# Changes to a nanobody against a bacterial manganese transport regulator

Target, the manganese transport regulator: MTGNKEDYLKIIYELGGESKKVSNKEIAEGLGISPPSVSEMVKKLLKEGYVEYTSYQGVSLTEAGLKEAMKIRKRHLLWEVFLAEKLGYDIEDIHEEAEKLEHITSPKLEEHLDRFLNYPEFCPHGSRIRFKEEEN

Starting nanobody, numbered sequentially rather than by an antibody scheme: QVQLVESGGGLVQAGGSLRLSCGASGTIISSAYIGWYRQASGKQRELVASIMVTGITKYADSVKGRFTISRDNAKNTVYLQMNSLKPEDTAVYYCKAITETFFGIYRYWGQGTQVTVSS

Co-folded model of the target and the binder:
């Protein structure tokens, strides 16, 4: 999955797309991009089975889409912990760096990173890394 | 929506102590990075002390051993205990909160509280 698609799944999840429909306008505002660009990507995500579209309501994540969103979110937050606590990055810079790293993190690297950090509960900015559904 | 309110500043003699408080609406204090910054007249704002949600703290070298940052989630407040104050500690002290979502990070500043240390 490309990093651009992963960013869409992340934003849809953050907007509540696990349990409700999210409009293309909301997605465009969240990503800071044009509505036509959102429509084009949403069509790709729909075709690939990561989202569902409901007329007049918007899009929501499928089970596959949710799984991908949670995976990328966890990688992002683990990298923030590593950058801040082990490498001493400025708290202002870790988010942008983690955004780049999350898209290239393999399942093997994620597992080793998580273990190395001793399974952290929160990122340095206070986001919870493990929800009940993710803690299994 | 989020408002940070500093208190506890004032005039104190060298060698004295002050405790600054940073309060916020909602639960931001328990779920955010909190930092104390200071700006002396004619200088750039600098980090003094910070506390992560995980409890990890950082201190500027100039205040290590004299200042202690702490978080009280029950009172939704972060404190900066300042002991053995020196005239060089004179500045406006600001509380900053940083939170994160997938959208990015959000930064909130308080309005500042003046600390003046007389010799």
């Amino acid at each position: 999955m490309t990093g651009n698609k992963e960013d869409y799944l992340k934003i849809i999840y953050e907007l509540g797309g696990e349990s409700k429909k999210v409009s293309n306008k909301e997605i465009a505002e969240g990503l800071g991009i044009s509505p036509p660009s959102v429509s084009e990507m949403v069509k790709k995500l729909l075709k690939e089975g990561y989202v569902e579209y409901t007329s007049y309501q918007g899009v929501s994540l499928t089970e596959a889409g949710l799984k991908e969103a949670m995976k990328i979110r966890k990688r992002h937050l683990l990298w923030e912990v590593f950058l801040a606590e082990k490498l001493g990055y400025d708290i202002e810079d870790i988010h942008e760096e983690a955004e780049k790293l999350e898209h290239i993190t393999s399942p093997k690297l994620e597992e080793h990173l998580d273990r190395f950090l001793n399974y952290p509960e929160f990122c340095p900015h206070g986001s919870r890394i493990r929800f009940k559904e993710e803690e299994n | 929506q989020v408002q940070l309110v500093e208190s506890g500043g004032g005039l104190v003699q060298a060698g004295g102590s002050l405790r600054l408080s940073c309060g916020a609406s909602g639960t931001i204090i328990s779920s955010a990075y909190i930092g104390w910054y200071r700006q002396a007249s004619g200088k750039q704002r600098e980090l003094v002390a910070s506390i992560m949600v995980t409890g990890i703290t950082k201190y500027a070298d100039s205040v290590k051993g004299r200042f202690t940052i702490s978080r009280d989630n029950a009172k939704n407040t972060v404190y900066l205990q300042m002991n053995s104050l020196k005239p060089e500690d004179t500045a406006v002290y600001y509380c900053k909160a940083i939170t994160e979502t997938f959208f990015g990070i959000y930064r909130y500043w308080g309005q500042g509280t003046q600390v003046t240390v007389s010799s």

All structures and effects on binding below were computed, so they are presumably sensible estimates, but none was measured.

## Trial 1: Ile98 and Arg107

With histidine in place of Ile98 and serine in place of Arg107, both in the binder's CDR3 loop, predicted affinity decreased. Neither this variant nor the starting design could be placed reliably on the target, so contacts offered no explanation. The starting design remained the baseline.

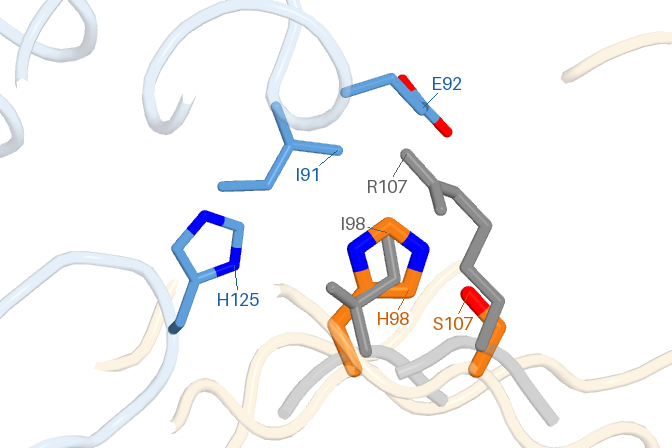
His98 and Ser107 near target Ile91, Glu92 and His125, with old side chains gray, new ones orange and target residues blue. The close-ups each come from a single predicted structure, whose polar contacts are dashed; the text counts only contacts that most of the models share.

## Trial 2: Glu100 and Phe102

Glutamine in place of Glu100 and tryptophan in place of Phe102, also in CDR3, had a negative predicted effect. The binding mode stayed uncertain, leaving the loss unexplained, and both changes were dropped.

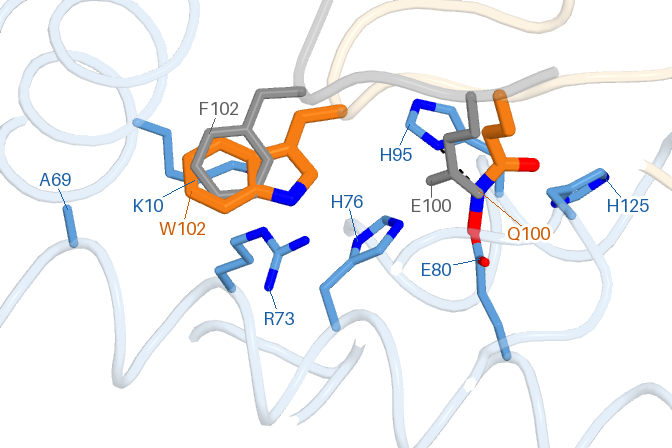
Gln100 and Trp102, with target Lys10, Arg73, His76 and His125.

## Trial 3: Phe102

Predicted affinity increased with arginine in place of Phe102. The nanobody now had a well-defined position, in which Arg102 lay against target Tyr13 and Arg73 and formed a salt bridge with target Glu18. Arginine's long stem can pack while its charged tip pairs with a carboxylate, a combination that phenylalanine lacks and that probably helped anchor CDR3. This variant became the baseline.

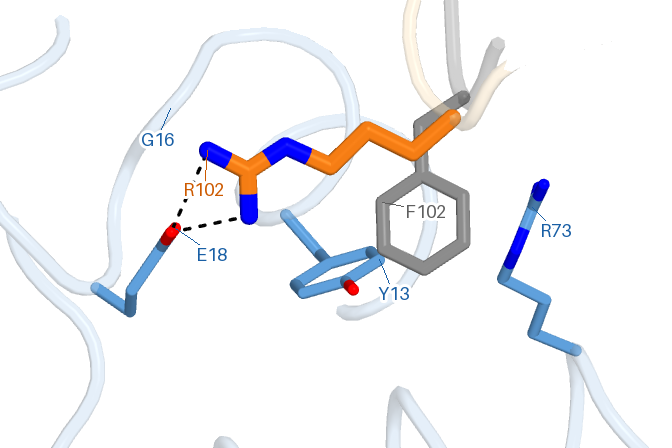
Arginine in place of Phe102 near target Tyr13, Glu18 and Arg73, with the old binder laid onto the new pose.

## Trial 4: Ile105

Leucine in place of Ile105, in CDR3, left predicted affinity about the same. Both isomers rested against target His95. Leucine also reached target His125, and binder Arg102 gained a hydrogen bond to the backbone of target Tyr13, but these additions brought no clear benefit. Ile105 was kept.

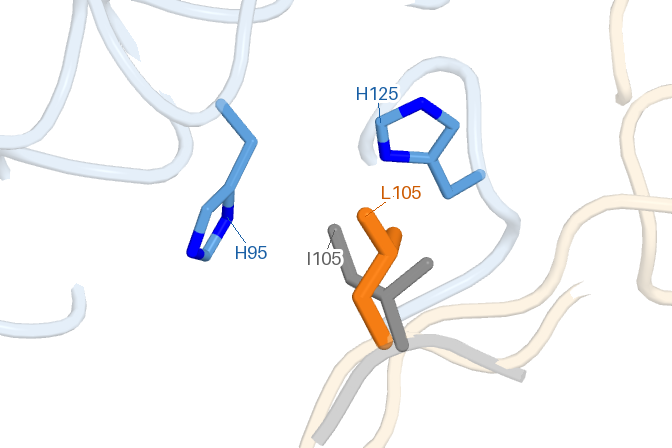
Leucine in place of Ile105, beside target His95 and His125.

## Trial 5: Tyr33, Ile34 and Arg107

This trial put glycine in place of Tyr33 and methionine in place of Ile34 in CDR1, with aspartate in place of Arg107. The predicted effect was roughly neutral. Tyr33 had leaned on target Ile91, which Gly33 and Met34 only grazed, and the charge reversal at 107 removed a salt bridge to target Glu92.

Elsewhere, binder Tyr37 gained a hydrogen bond to that glutamate and binder Ser50 met target Ile91, while binder Val53, Thr54 and Lys58 lost contacts. Gains and losses may have cancelled, and the baseline stood.

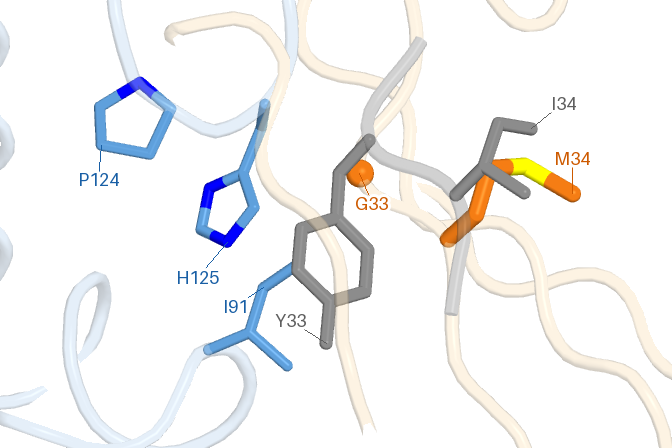
Gly33 and Met34, with target Ile91, Pro124 and His125.

## Trial 6: Glu100, Phe103 and Arg107

Predicted affinity was far lower with arginine in place of Glu100, isoleucine in place of Phe103 and leucine in place of Arg107. In the baseline's CDR3, Glu100 hydrogen-bonded to target His125, Phe103 touched target Glu14, and Arg107 paired with target Glu92. The variant had no dependable placement and was discarded. Losing the polar contacts was a plausible cause, though no single change could be blamed.

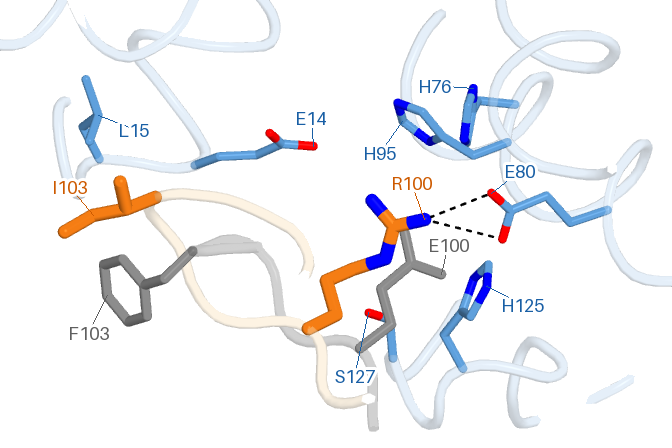
Arg100 and Ile103, with target Glu14, Glu80, His125 and Ser127.

## Trial 7: Glu100 and Phe103

Tyrosine in place of Glu100, together with glutamine in place of Phe103, had a strongly negative predicted effect. The binding mode again became uncertain, and neither change was kept. Although Glu100 sat near the like charge of target Glu80, its hydrogen bonding to target His125 may have outweighed that repulsion. Removing the ring of Phe103 could also have contributed.

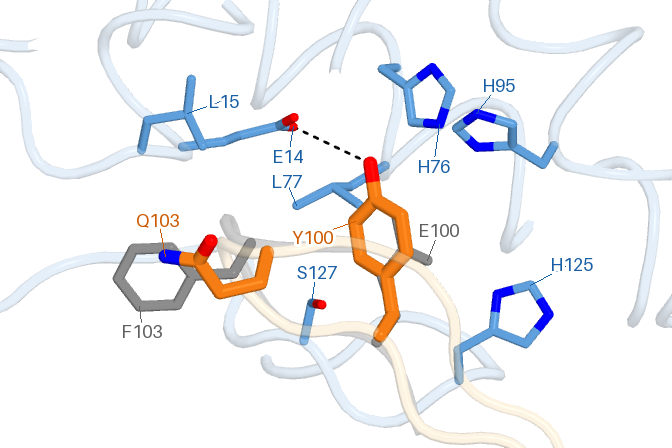
Tyr100 and Gln103, with target Glu14, His76, His95 and His125.

## Trial 8: Ser50 and Ile56

In CDR2, aspartate in place of Ser50 and phenylalanine in place of Ile56 gave higher predicted affinity. Position 50 made no consistent contact before or after. Phe56 lay against target Glu85 as isoleucine had, perhaps covering the glutamate's carbon stem better.

Binder Arg102 gained a hydrogen bond to the backbone of target Tyr13, and binder Arg107 settled against target Glu92, while binder Lys58 lost its bond to the backbone of target Tyr89. Both changes entered the baseline, their shares of the gain unresolved.

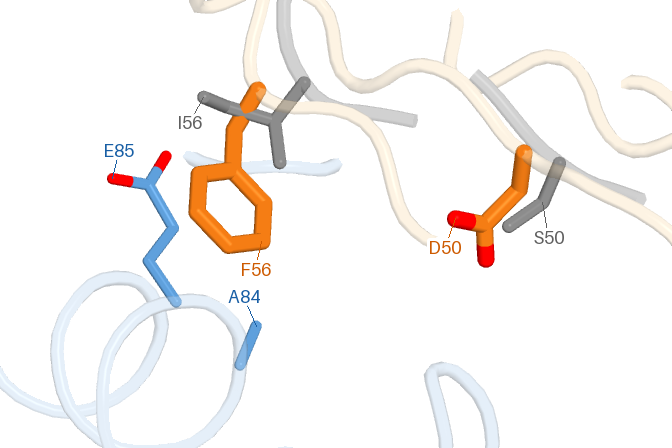
Phe56 and Asp50, with target Ala84 and Glu85.

## Trial 9: Phe103

Predicted affinity was essentially unchanged by valine in place of Phe103. Either side chain only brushed target Glu14, suggesting that the ring contributed little in this baseline. Phe103 stayed.

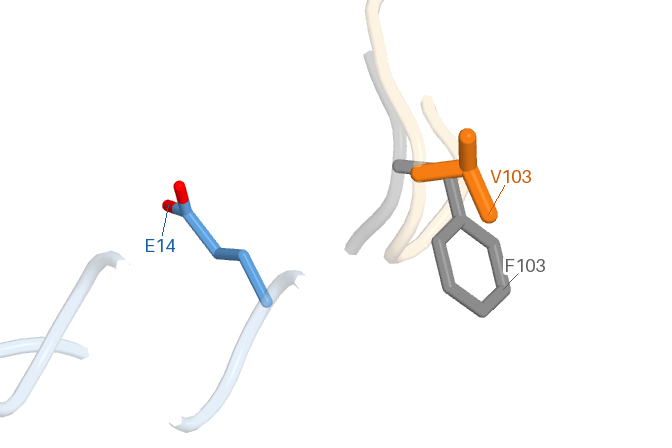
Valine in place of Phe103, near target Glu14.

## Trial 10: Phe56 and Thr101

Tryptophan in place of Phe56 and alanine in place of Thr101 decreased predicted affinity. Trp56 preserved the contact with target Glu85, and CDR3 position 101 had no lasting contact in either form, so contacts did not explain the decrease. The larger ring may have fitted less well, or threonine may have supported the loop's shape. The baseline was retained.

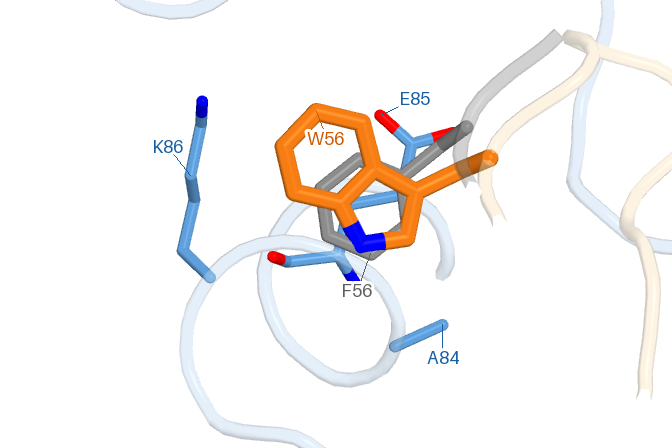
Tryptophan in place of Phe56, beside target Ala84, Glu85 and Lys86.

## Trial 11: Ser31, Thr54 and Arg102

Each CDR received a change: leucine in place of Ser31, isoleucine in place of Thr54 and leucine in place of Arg102. Predicted affinity decreased sharply, and the variant, lacking a reliable placement, was set aside. Ser31 had only skimmed target His125 and Gly126, but Thr54 had hydrogen-bonded to target Glu85, and Arg102 had engaged target Tyr13 and Glu18. Hydrocarbon side chains could not replace those polar bonds, which probably contributed to the loss.

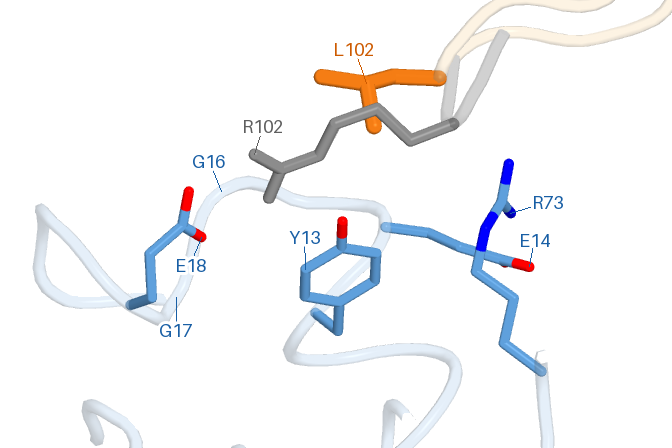
Leucine in place of Arg102 near target Tyr13 and Glu18, with the variant laid onto the earlier design's pose.

## Trial 12: Tyr33, Val53 and Glu100

With valine in place of Tyr33, methionine in place of Val53 and histidine in place of Glu100, predicted affinity was much lower. No trustworthy binding mode remained, and the changes were dropped. Tyr33 had contacted target Ile91, while Val53 in CDR2 had fitted against target Phe122, Pro124 and Gly126. Since Glu100 held His125 in that same target loop, the variant may have disturbed the loop's contacts from two directions.

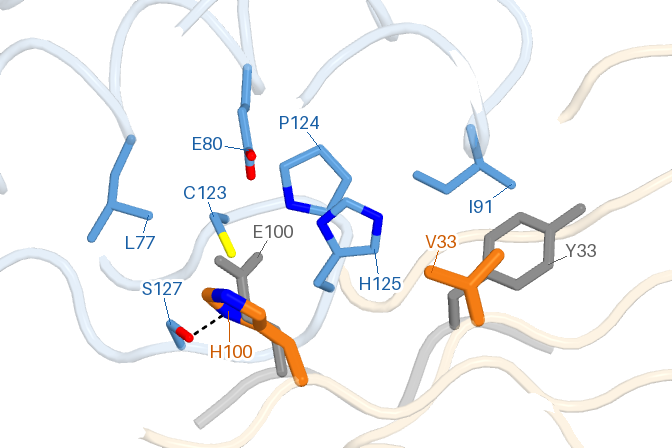
His100 and Val33, with target Glu80, Ile91, Pro124 and His125.

## Trial 13: Met52

Isoleucine in place of Met52, in CDR2, had little predicted effect either way. The side chain stayed against target Pro124 and traded target Ala84 for Glu85. Binder Val53 and Lys58 added contacts with target His125 and Gly88, respectively. The position seemed to tolerate a shorter, branched residue, but the baseline kept methionine.

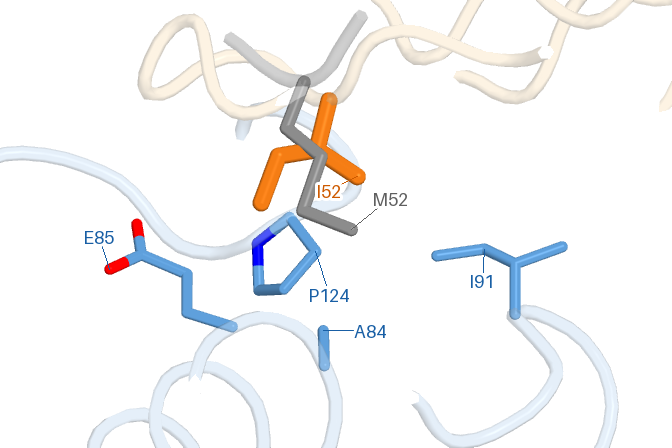
Isoleucine in place of Met52, among target Ala84, Glu85, Ile91 and Pro124.

## Trial 14: Arg102

Restoring phenylalanine in place of Arg102 lowered predicted affinity. The ring touched target Glu14, but the salt bridge to target Glu18 was gone, as were the packing and backbone hydrogen bond with target Tyr13. This isolated reversal agreed with trial 3 and suggested that the site favored a positive hydrogen-bond donor. Arg102 was retained.

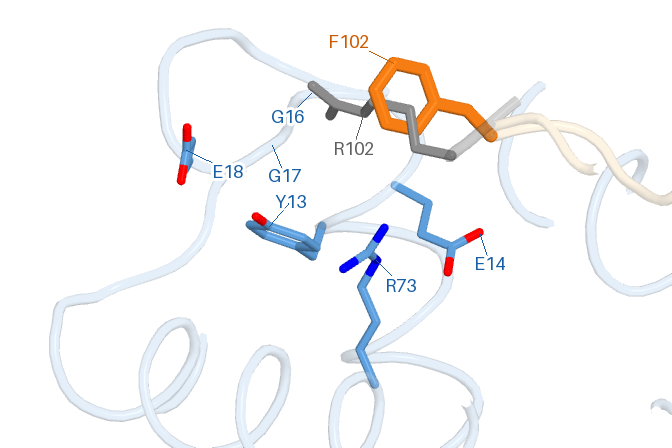
Phenylalanine in place of Arg102, with target Tyr13, Glu14 and Glu18.

## Trial 15: Phe56

The predicted effect of aspartate in place of Phe56 was negative. Asp56 still touched target Glu85, and binder Thr54 gained packing there, but two carboxylates now sat close together. Repulsion, perhaps with the loss of the ring's surface, was the likely cost. Phe56 remained.

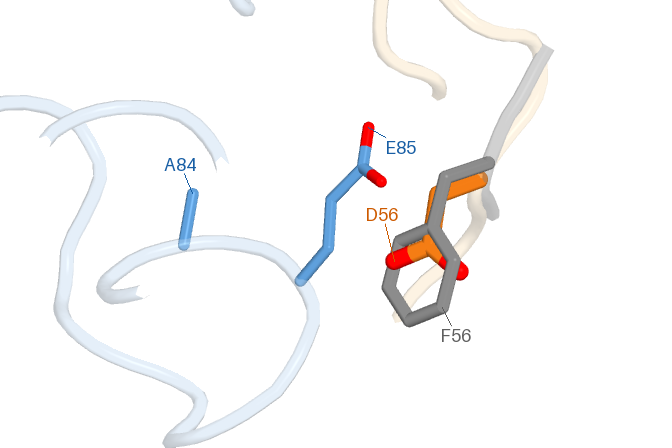
Aspartate in place of Phe56, beside target Ala84 and Glu85.

## Trial 16: Tyr33, Met52 and Gly104

Glycine in place of Tyr33, threonine in place of Met52 and serine in place of Gly104 increased predicted affinity greatly. Gly33 made only glancing contact with target Ile91, Pro124 and His125, and Thr52 kept target Pro124 while giving up Ala84. In CDR3, Ser104 hydrogen-bonded to target Glu14, where glycine had made no stable contact.

Binder Asp50 now hydrogen-bonded to the backbone of target Ile91, despite nearing the like charge of target Asp90. Framework Leu47 met that same aspartate, while binder Val53 lost target Phe122. The smaller residues at 33 and 52 may have let this face sit closer, although Gly33 had also been part of the neutral trial 5. No change could be credited alone, and all three joined the baseline.

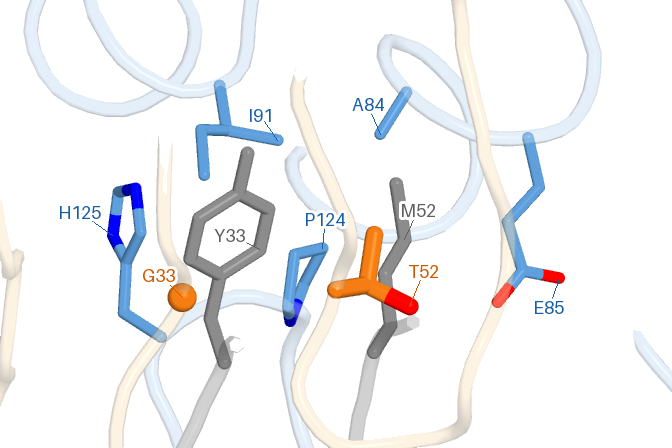
Thr52 and Gly33, with target Ala84, Ile91, Pro124 and His125.

## Trial 17: Ser31, Asp50 and Ser104

Leucine in place of Ser31, glutamate in place of Asp50 and glycine in place of Ser104 gave lower predicted affinity. Position 31 stayed marginal. Glu50 kept the backbone bond to target Ile91 but pressed against the like-charged target Asp90, and Gly104 gave up the bond to target Glu14.

Binder Arg102 also lost target Glu14, and binder Phe103 lost target Lys10 and Tyr13, although binder Lys58 gained a bond to the backbone of target Gly88. A looser CDR3 or added repulsion could have been responsible. The baseline stood.

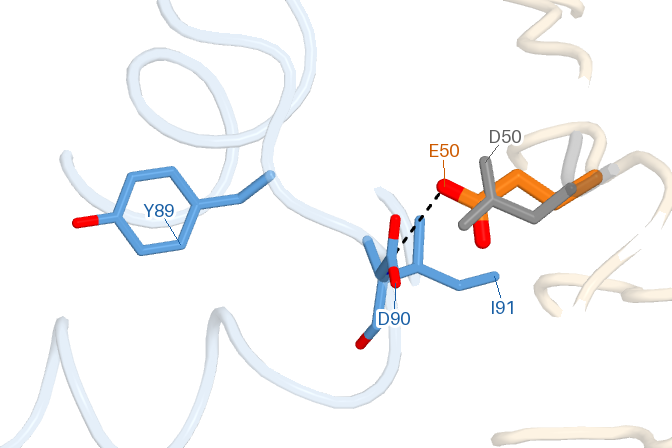
Glutamate in place of Asp50, beside target Tyr89, Asp90 and Ile91.

## The best design

The baseline from trial 16 was best overall: QVQLVESGGGLVQAGGSLRLSCGASGTIISSAGIGWYRQASGKQRELVADITVTGFTKYADSVKGRFTISRDNAKNTVYLQMNSLKPEDTAVYYCKAITETRFSIYRYWGQGTQVTVSS

It carried Gly33, Asp50, Thr52, Phe56, Arg102 and Ser104. Its interface was confidently modelled, and its predicted affinity was far higher than the starting design's.

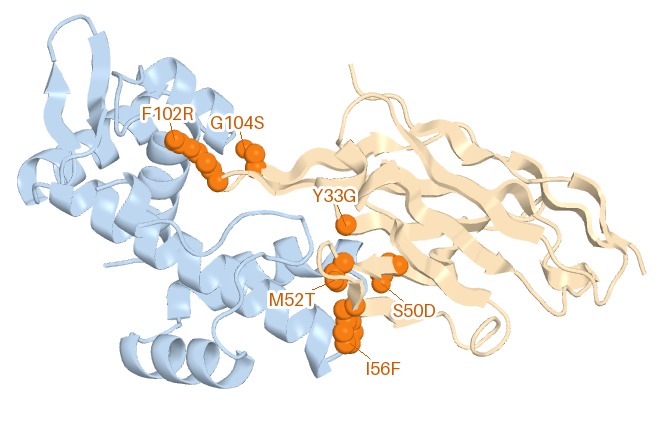
The final complex, with the target pale blue, the binder pale orange and side chains that differ from the start as orange spheres.

## What this target wants from a binder

The predictions most clearly favored arginine at binder position 102, reaching target Glu18 and the backbone of Tyr13. Nearby, the best design had a small hydrogen-bond donor at 104 for target Glu14, and Phe103 against target Lys10, Tyr13, Ile72 and Arg73. Binder Glu100 bonded to target His76, His95 and His125, while binder Val53 lay along target Pro124 to Gly126.

CDR2 fared best with phenylalanine at 56 against target Glu85 and aspartate at 50 for the backbone of target Ile91, alongside small residues at 52 and at 33 in CDR1, though these arrived in groups. Positive side chains matched the target's acidic patch: binder Lys58 paired with target Asp90, and binder Lys96 and Arg107 with target Glu92. Binder Ile98 and Ile105 supplied nonpolar packing.

The predictions disfavored a hydrophobic residue at 102, an acid at 56, and every combination that replaced Glu100, although that residue was never changed alone. Single swaps among nonpolar residues at 52, 103 and 105 offered no clear predicted gain.